Substitutions in a minibinder against a Chitinimonas substrate-binding protein

A phenylalanine on one of the target's helices marked the binding site, with a proline, an isoleucine and a tyrosine extending the largely nonpolar surface around it. The target was a periplasmic substrate-binding protein from Chitinimonas, possibly a single domain of it, and the binder was a 66-residue, three-helix miniprotein. All structures and binding outcomes described here were computed by a predictive model, not measured.

Target sequence: MYRCLLALCLLCVAQAETLEVGAFSVAPWIIAAGNDKVSGALVDFYNQDVAPRAGVTLRWHGAVTVSRLVEDLRLGKLQFSPILTRTPERLQQLRFGNTLVTRFEPCLAVLPASPLKQLNRPEDLAGFTIGWTVGGKSPDFLDNPGINMDRTGVPEWELANLGKLRLGRIDAAYFSNPLTPLFFRPIASVQYRLVKIPVPPIALYPVYPPDTDPALVARMDKAIAKALSEGRLERHLSNYLPPE

Starting binder sequence: MDENLPLEEQFEVFLKELKKKLKEKYGVDADAKMSVMFVAFMRFKRTGDIEEAVRWLADMMDYKPL

In silico complex, binder last:
Amino acid sequence: MYRCLLALCLLCVAQAETLEVGAFSVAPWIIAAGNDKVSGALVDFYNQDVAPRAGVTLRWHGAVTVSRLVEDLRLGKLQFSPILTRTPERLQQLRFGNTLVTRFEPCLAVLPASPLKQLNRPEDLAGFTIGWTVGGKSPDFLDNPGINMDRTGVPEWELANLGKLRLGRIDAAYFSNPLTPLFFRPIASVQYRLVKIPVPPIALYPVYPPDTDPALVARMDKAIAKALSEGRLERHLSNYLPPE
Amino acid sequence: MDENLPLEEQFEVFLKELKKKLKEKYGVDADAKMSVMFVAFMRFKRTGDIEEAVRWLADMMDYKPL
């Protein structure tokens, strides 16, 4: 009996490995905060529901631009990020987990008086300047010669782009999902409406440096999939949405 | 708090109380970004617990209690 208890105590002393975690701002999933901290539904989800299951400790860094995040993962300065879009280039530079974390439905925020009522084709955006963030992946729908991308180079790009919209410096602010502009609506100093971009949802996956141990990736994938199957991400997300 | 007020007005009422408690318990004038203060507000709306929201914000900002 005492031998079984002693063995259990020794197993409990086993150290969880620590991952240096980076993220880009995409409120309310990842919310840039002061003093190089982040909050948000994904931060809560990974800390409360994934890390214990995977046997890891997460050390969150402050939000960075997508461009900086990809570089820091590529160089091994960061060891994990909770979500990123796969692209051919990123698949060559980084190791992605296999678990789909969530899907985003991209949209544009425009001023109420904007002539854009419905978006059916890229040509409906001819002459538009569209705000996004440096290093962020946008749909190929927006990769058109008549469309000018204004990529904001600060980590807290969302309110900055809504500010650009207010000042008329951009015609539309691109958001990878509609909850982000809805989250900011009560505190943005500008009125806007959302226009759907007619493209498939954007799939988002966990991501690691290219040389990450496959066993760690497998443990994380298993923990993430289990927590997702229990509805844990949706529960955390509800804490950041207005009541209604 | 009057939950029948528009959300923006409820947030302004919350901000006044939040700033008061931060001054009393931490000796600081809040300098958090508006988005972070709004998260604190949403935590308060969900739980009804302003003290938890104050502690959460203080932790995010590295404010130390008096």

In the starting model, binder helix 2 lay across target Phe183, Pro186, Ile187 and Tyr240 and reached Pro242 and Pro243. Helix 1 flanked this patch, while helix 3 met the target strand bearing Lys37 and Ser39. Each candidate was made from, and compared with, the reference: the best design up to that point. Substitutions always refer to the binder.

1. The substitution p.Lys33Pro altered the loop before helix 2, where the lysine had formed a salt bridge with target Glu156. It was predicted to be deleterious. No reliable binding mode emerged, so new contacts could not be assigned. Proline has no charge, lacks a backbone NH and restricts the chain, and any of these properties might have mattered.

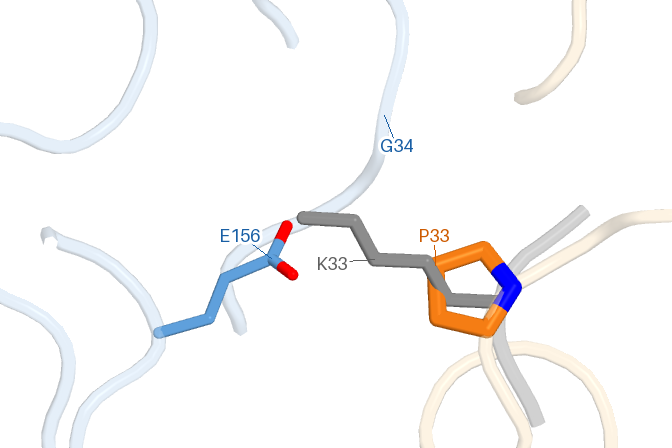
Close-up of p.Lys33Pro near target Gly34 and Glu156, with the old side chain in gray, the new one in orange and target residues in blue. These views use one predicted model apiece and draw its polar contacts as dashes; the discussion ignores those that don't recur across predictions.

2. This candidate combined p.Met42Phe, p.Arg43Lys and p.Arg46Asn in helix 2. Met42 had rested on target Pro242 and Pro243, Arg43 had grazed target Tyr240, and Arg46 had hydrogen-bonded to target Asn239. The set was predicted to destabilize the complex. The binder could not be placed with confidence, and the result did not single out any one substitution.

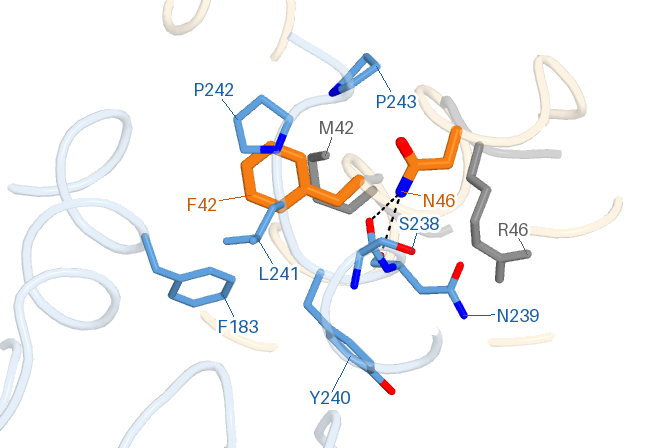
Close-up of p.Met42Phe and p.Arg46Asn with target Phe183 and the stretch from Ser238 to Pro243.

3. In helix 2, p.Phe38Ala removed a ring that had covered target Phe183, Pro186 and Ile187. The predicted effect was deleterious, and the position of the binder became uncertain. A methyl group alone probably left too much of this hydrophobic patch uncovered.

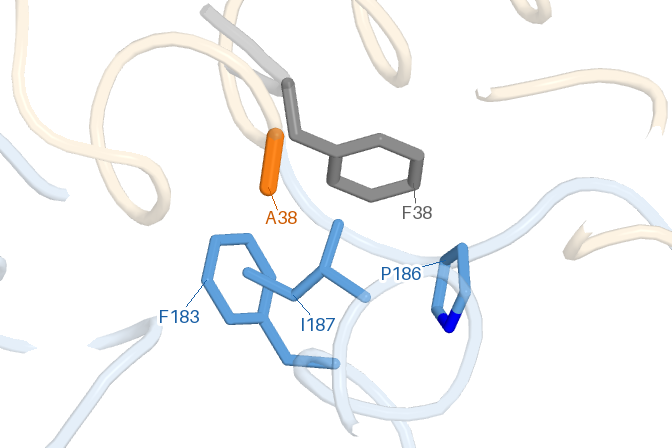
Close-up of p.Phe38Ala with target Phe183, Pro186 and Ile187.

4. The substitution p.Arg43Lys was tested alone, at a helix 2 position that had made only marginal contact with target Tyr240. It was predicted to be neutral, and the reference was retained. Lysine brushed the tyrosine just as lightly, suggesting that either long, basic side chain suited this peripheral position. It was therefore an unlikely cause of the loss in candidate 2.

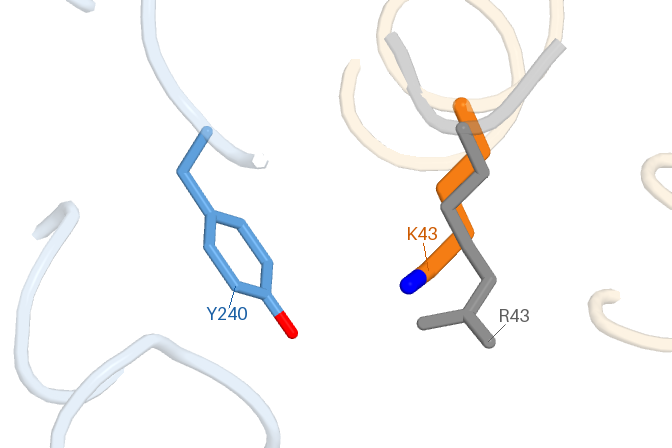
Close-up of p.Arg43Lys beside target Tyr240.

5. The end of helix 3 received p.Asp59Asn, p.Met60Pro and p.Asp62Leu. All three original residues had engaged target Lys37: Asp59 through a backbone hydrogen bond, Met60 through packing and Asp62 through a salt bridge. Together the substitutions were predicted to be deleterious, and no dependable arrangement was obtained. Removing acidic groups near a lysine and putting proline into a helix were both plausible causes, but they were not separated.

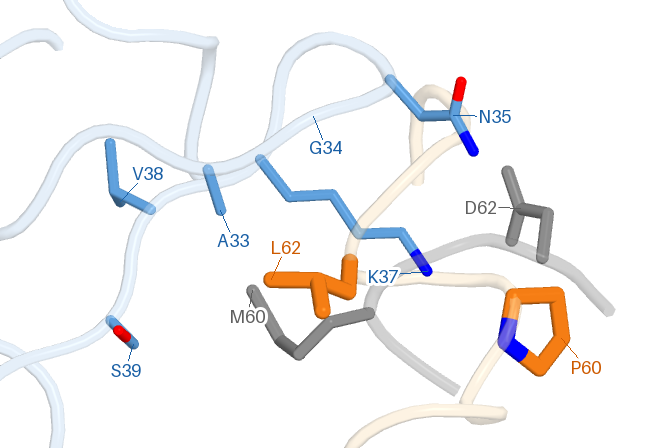
Superposed close-up of p.Met60Pro and p.Asp62Leu with target Ala33 to Asn35 and Lys37 to Ser39.

6. With p.Arg46Gln, a shorter, uncharged amide replaced the helix 2 arginine that had hydrogen-bonded to target Asn239. This was predicted to destabilize the complex. The binding mode was unresolved, but glutamine may have given up the arginine's interaction without finding a replacement.

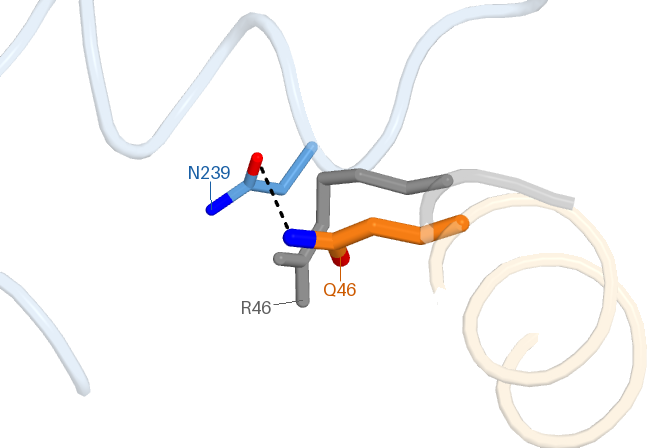
Close-up of p.Arg46Gln beside target Asn239.

7. Along one face of helix 2, p.Phe38Ala, p.Met42Phe and p.Arg46Asn were combined. The original residues had contacted, respectively, the target patch around Phe183, target Pro242 and Pro243, and target Asn239. The combination was predicted to be strongly beneficial and became the reference. Ala38 still touched target Phe183 and Ile187, while Phe42 lay among target Phe183, Pro186, Tyr240, Leu241 and Pro242. Asn46 hydrogen-bonded to the backbone of target Ser238 and Leu241 and rested against Pro243. Elsewhere, binder Phe11 reached target Pro186 and binder Ser35 bonded to the backbone of target Ala32, while binder Asp59 lost its bond to target Lys37.

Each of these substitutions had appeared in a candidate that scored below its reference (2 or 3), so their effects seemed interdependent. The old ring at position 38 and the new ring at 42 both contacted target Phe183 and Pro186. They may have competed for space when present together, whereas removing Phe38 alone left a gap. The contribution of Asn46 was not isolated.

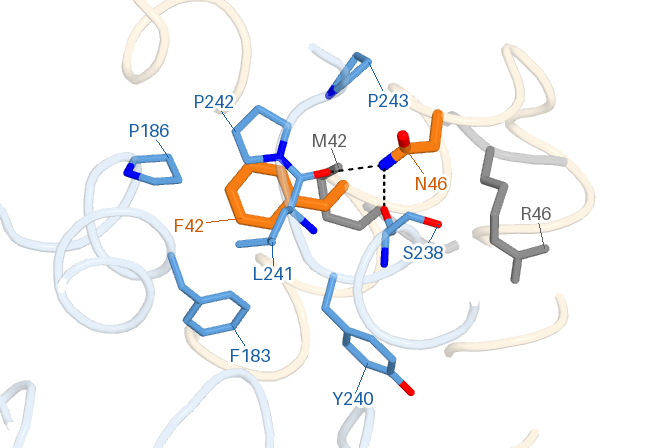
Close-up of p.Met42Phe and p.Arg46Asn with target Phe183, Pro186, Ser238 and Tyr240 to Pro243.

8. The loop substitution p.Lys33Pro was applied to the new reference, in which the lysine touched target Ala33 and Gly34 and paired with Glu156. A strongly deleterious effect was predicted. Proline kept only the contact with target Ala33. The lost salt bridge was one possible reason, but a rigid residue without a backbone NH may also have been ill suited to lie against the target strand.

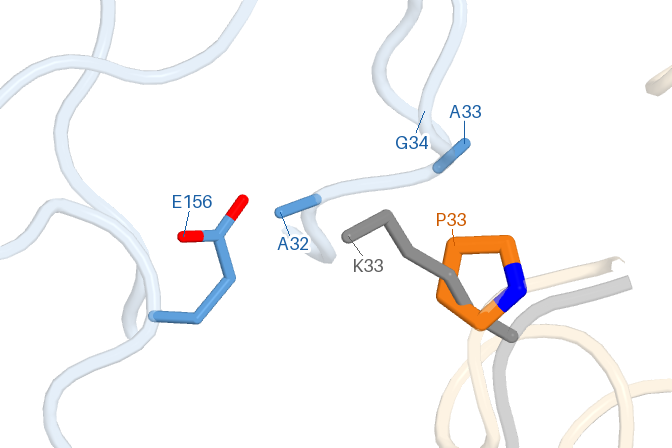
Close-up of p.Lys33Pro with target Ala32, Ala33, Gly34 and Glu156.

9. In helix 2, p.Val39Ala trimmed a side chain that had sat against target Phe183 and Tyr240. It was predicted to stabilize the complex and was carried forward. Alanine retained both aromatic partners. Binder Arg43 gained a main-chain hydrogen bond with target Asn239, and binder Trp56 and Met60 settled against target Ser39, although Met60 lost a backbone bond to target Lys37. The smaller residue probably let the binder seat more closely.

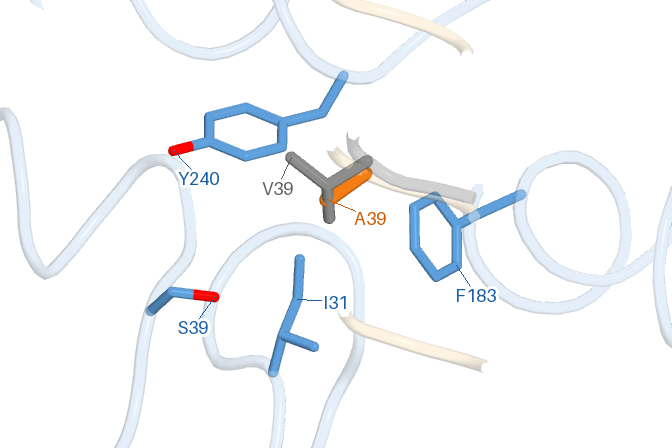
Close-up of p.Val39Ala with target Ile31, Ser39, Phe183 and Tyr240.

10. The substitution p.Leu7Met changed a helix 1 residue that had leaned on target Pro186. The prediction was neutral, and leucine was kept. Methionine preserved that contact and also reached target Pro242, but the extra contact brought no evident gain, perhaps because both hydrophobic side chains served this flanking position equally well.

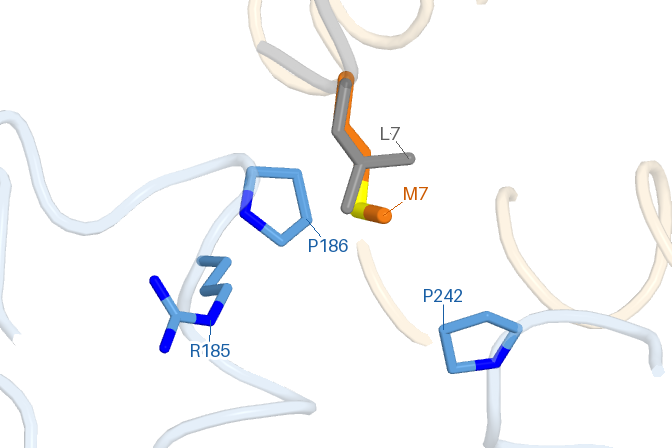
Close-up of p.Leu7Met with target Arg185, Pro186 and Pro242.

11. With p.Phe41Trp, a larger ring system replaced a helix 2 phenylalanine that had bordered target Pro186. This was predicted to destabilize the complex markedly. The binder adopted a different orientation, in which tryptophan had no persistent contact with the target. The indole may have been too large for the original arrangement, although the contacts did not establish why the binder moved.

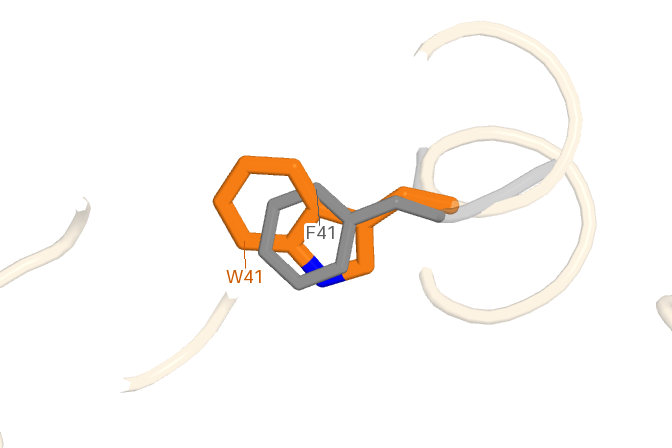
Superposed close-up of p.Phe41Trp, with no target residue drawn.

12. This candidate carried p.Glu8Gln and p.Phe11Ile in helix 1 and p.Ala38Trp in helix 2. Glu8 had touched target Pro186, Phe11 had covered Pro186 and Ile187, and Ala38 had met Phe183 and Ile187. The set was predicted to be highly deleterious, and no trustworthy placement was found. Tryptophan could have crowded binder Phe42, and isoleucine could have covered less of the target than the ring it replaced. Neither effect was tested separately.

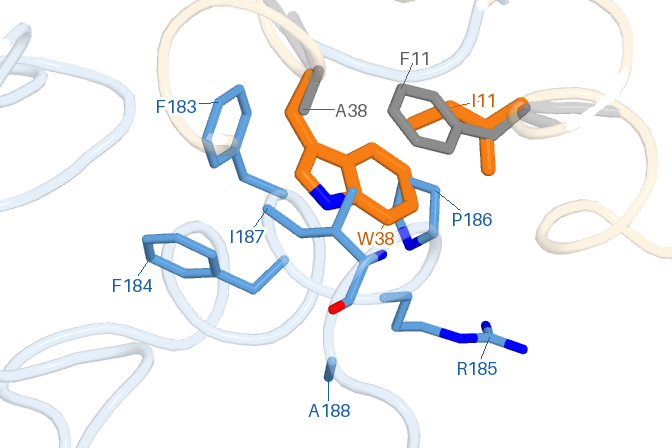
Superposed close-up of p.Ala38Trp and p.Phe11Ile with target Phe183 to Ala188.

13. The substitution p.Lys33Ser shortened the loop residue that had contacted target Ala33 and Gly34 and formed the salt bridge with Glu156. It was predicted to be beneficial, and the candidate became the reference. Serine hydrogen-bonded to the backbone of target Ala32, and its own main chain bonded to that of target Ala33, against which it also packed. Binder Trp56 moved from target Ser39 to Tyr240, and binder Met61 gained contact with target Ala33 and Lys37. The hydrogen bonds of binder Ser35 and Arg43 were lost. The salt bridge thus appeared dispensable, and the results with proline more likely reflected its backbone constraints than its lack of charge.

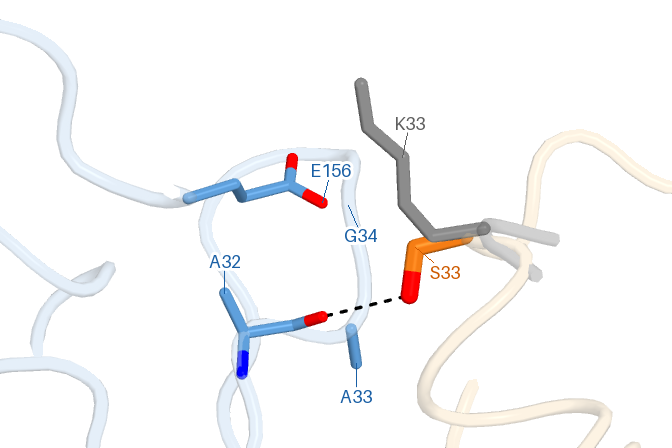
Close-up of p.Lys33Ser with target Ala32, Ala33, Gly34 and Glu156.

14. Here p.Phe11Val was joined by p.Ala39Ile and p.Phe42Arg. Phe11 had covered target Pro186 and Ile187, Ala39 had met target Phe183 and Tyr240, and Phe42 had occupied the space bounded by those aromatic residues, Pro186, Leu241 and Pro242. Severe destabilization was predicted, with no well-defined binding mode. Placing a charged group in this nonpolar space was probably costly, but the other substitutions could also have contributed.

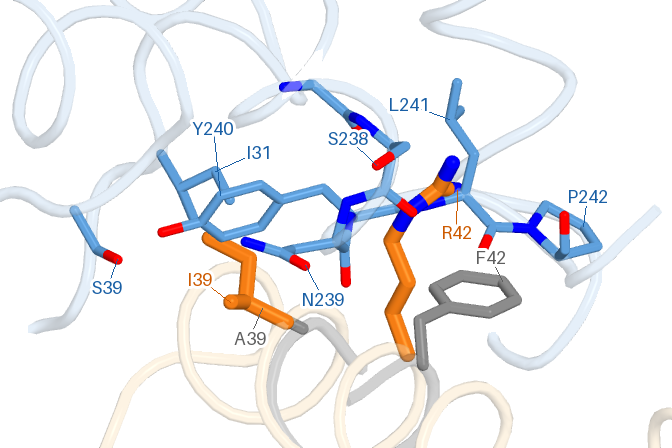
Superposed close-up of p.Phe42Arg and p.Ala39Ile with target Ile31, Ser39 and Leu237 to Pro242.

15. In the loop, p.Ser33Phe replaced the residue that had hydrogen-bonded to the backbone of target Ala32 and Ala33. The substitution was predicted to be strongly deleterious, and the binder could not be reliably positioned. Phenylalanine lacks the hydroxyl, and its rigid bulk may have held the loop off the strand in a way that flexible lysine had not.

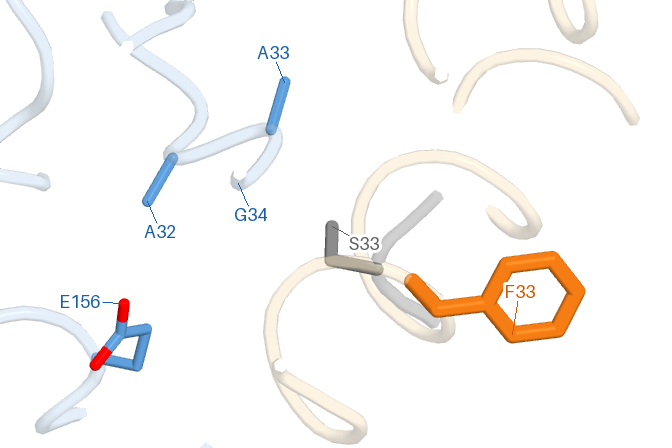
Close-up of p.Ser33Phe with target Ala32, Ala33, Gly34 and Glu156.

16. The substitution p.Ala39Ile was examined alone, at the helix 2 position facing target Phe183 and Tyr240. It was predicted to destabilize the complex substantially. Isoleucine kept both partners and added target Ile31, and binder Met60 regained its backbone bond to target Lys37. However, binder Ser33 lost its hydrogen bonds and its packing against the target strand. Alanine had outperformed both valine and isoleucine, suggesting that a branched side chain here acted as a wedge. This substitution might also have been enough to explain candidate 14.

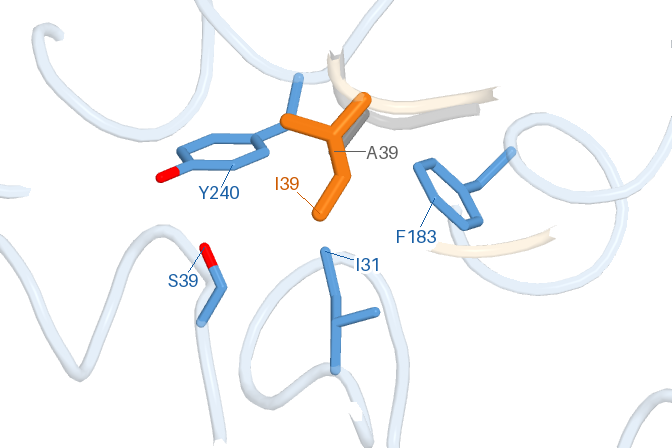
Close-up of p.Ala39Ile with target Ile31, Ser39, Phe183 and Tyr240.

The best design overall was candidate 13, which carried p.Lys33Ser, p.Phe38Ala, p.Val39Ala, p.Met42Phe and p.Arg46Asn. It was predicted to bind far better than the starting design, and its interface was modelled with confidence.

Final binder sequence: MDENLPLEEQFEVFLKELKKKLKEKYGVDADASMSVMAAAFFRFKNTGDIEEAVRWLADMMDYKPL

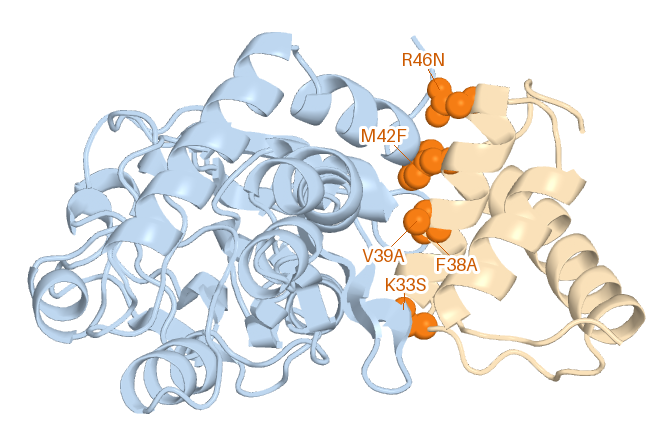
The whole final complex, with the target in pale blue, the binder in pale orange and side chains that differ from the start as orange spheres.

Overall, the predictions favored a phenylalanine at binder position 42, set among target Phe183, Pro186, Tyr240, Leu241 and Pro242. It succeeded as part of a set, with alanine at 38 apparently making room and asparagine at 46 bonding to the target backbone. Alanine was also preferred at 39, against the target's aromatic rings, and serine at 33, where it could hydrogen-bond to the backbone of target Ala32 and Ala33. Binder Phe11 and Phe41 flanked target Pro186, and Trp56, Met60 and Met61 supplied nonpolar packing from helix 3, while positions 7 and 43 tolerated conservative exchanges. The predictions disfavored proline or phenylalanine at 33, branched side chains at 39, tryptophan at 41, and removal of the ring at 38 without the accompanying changes at 42 and 46. Tryptophan at 38, arginine at 42, smaller residues at 11 and proline at 60 were also suspect, although each was tested only in combination.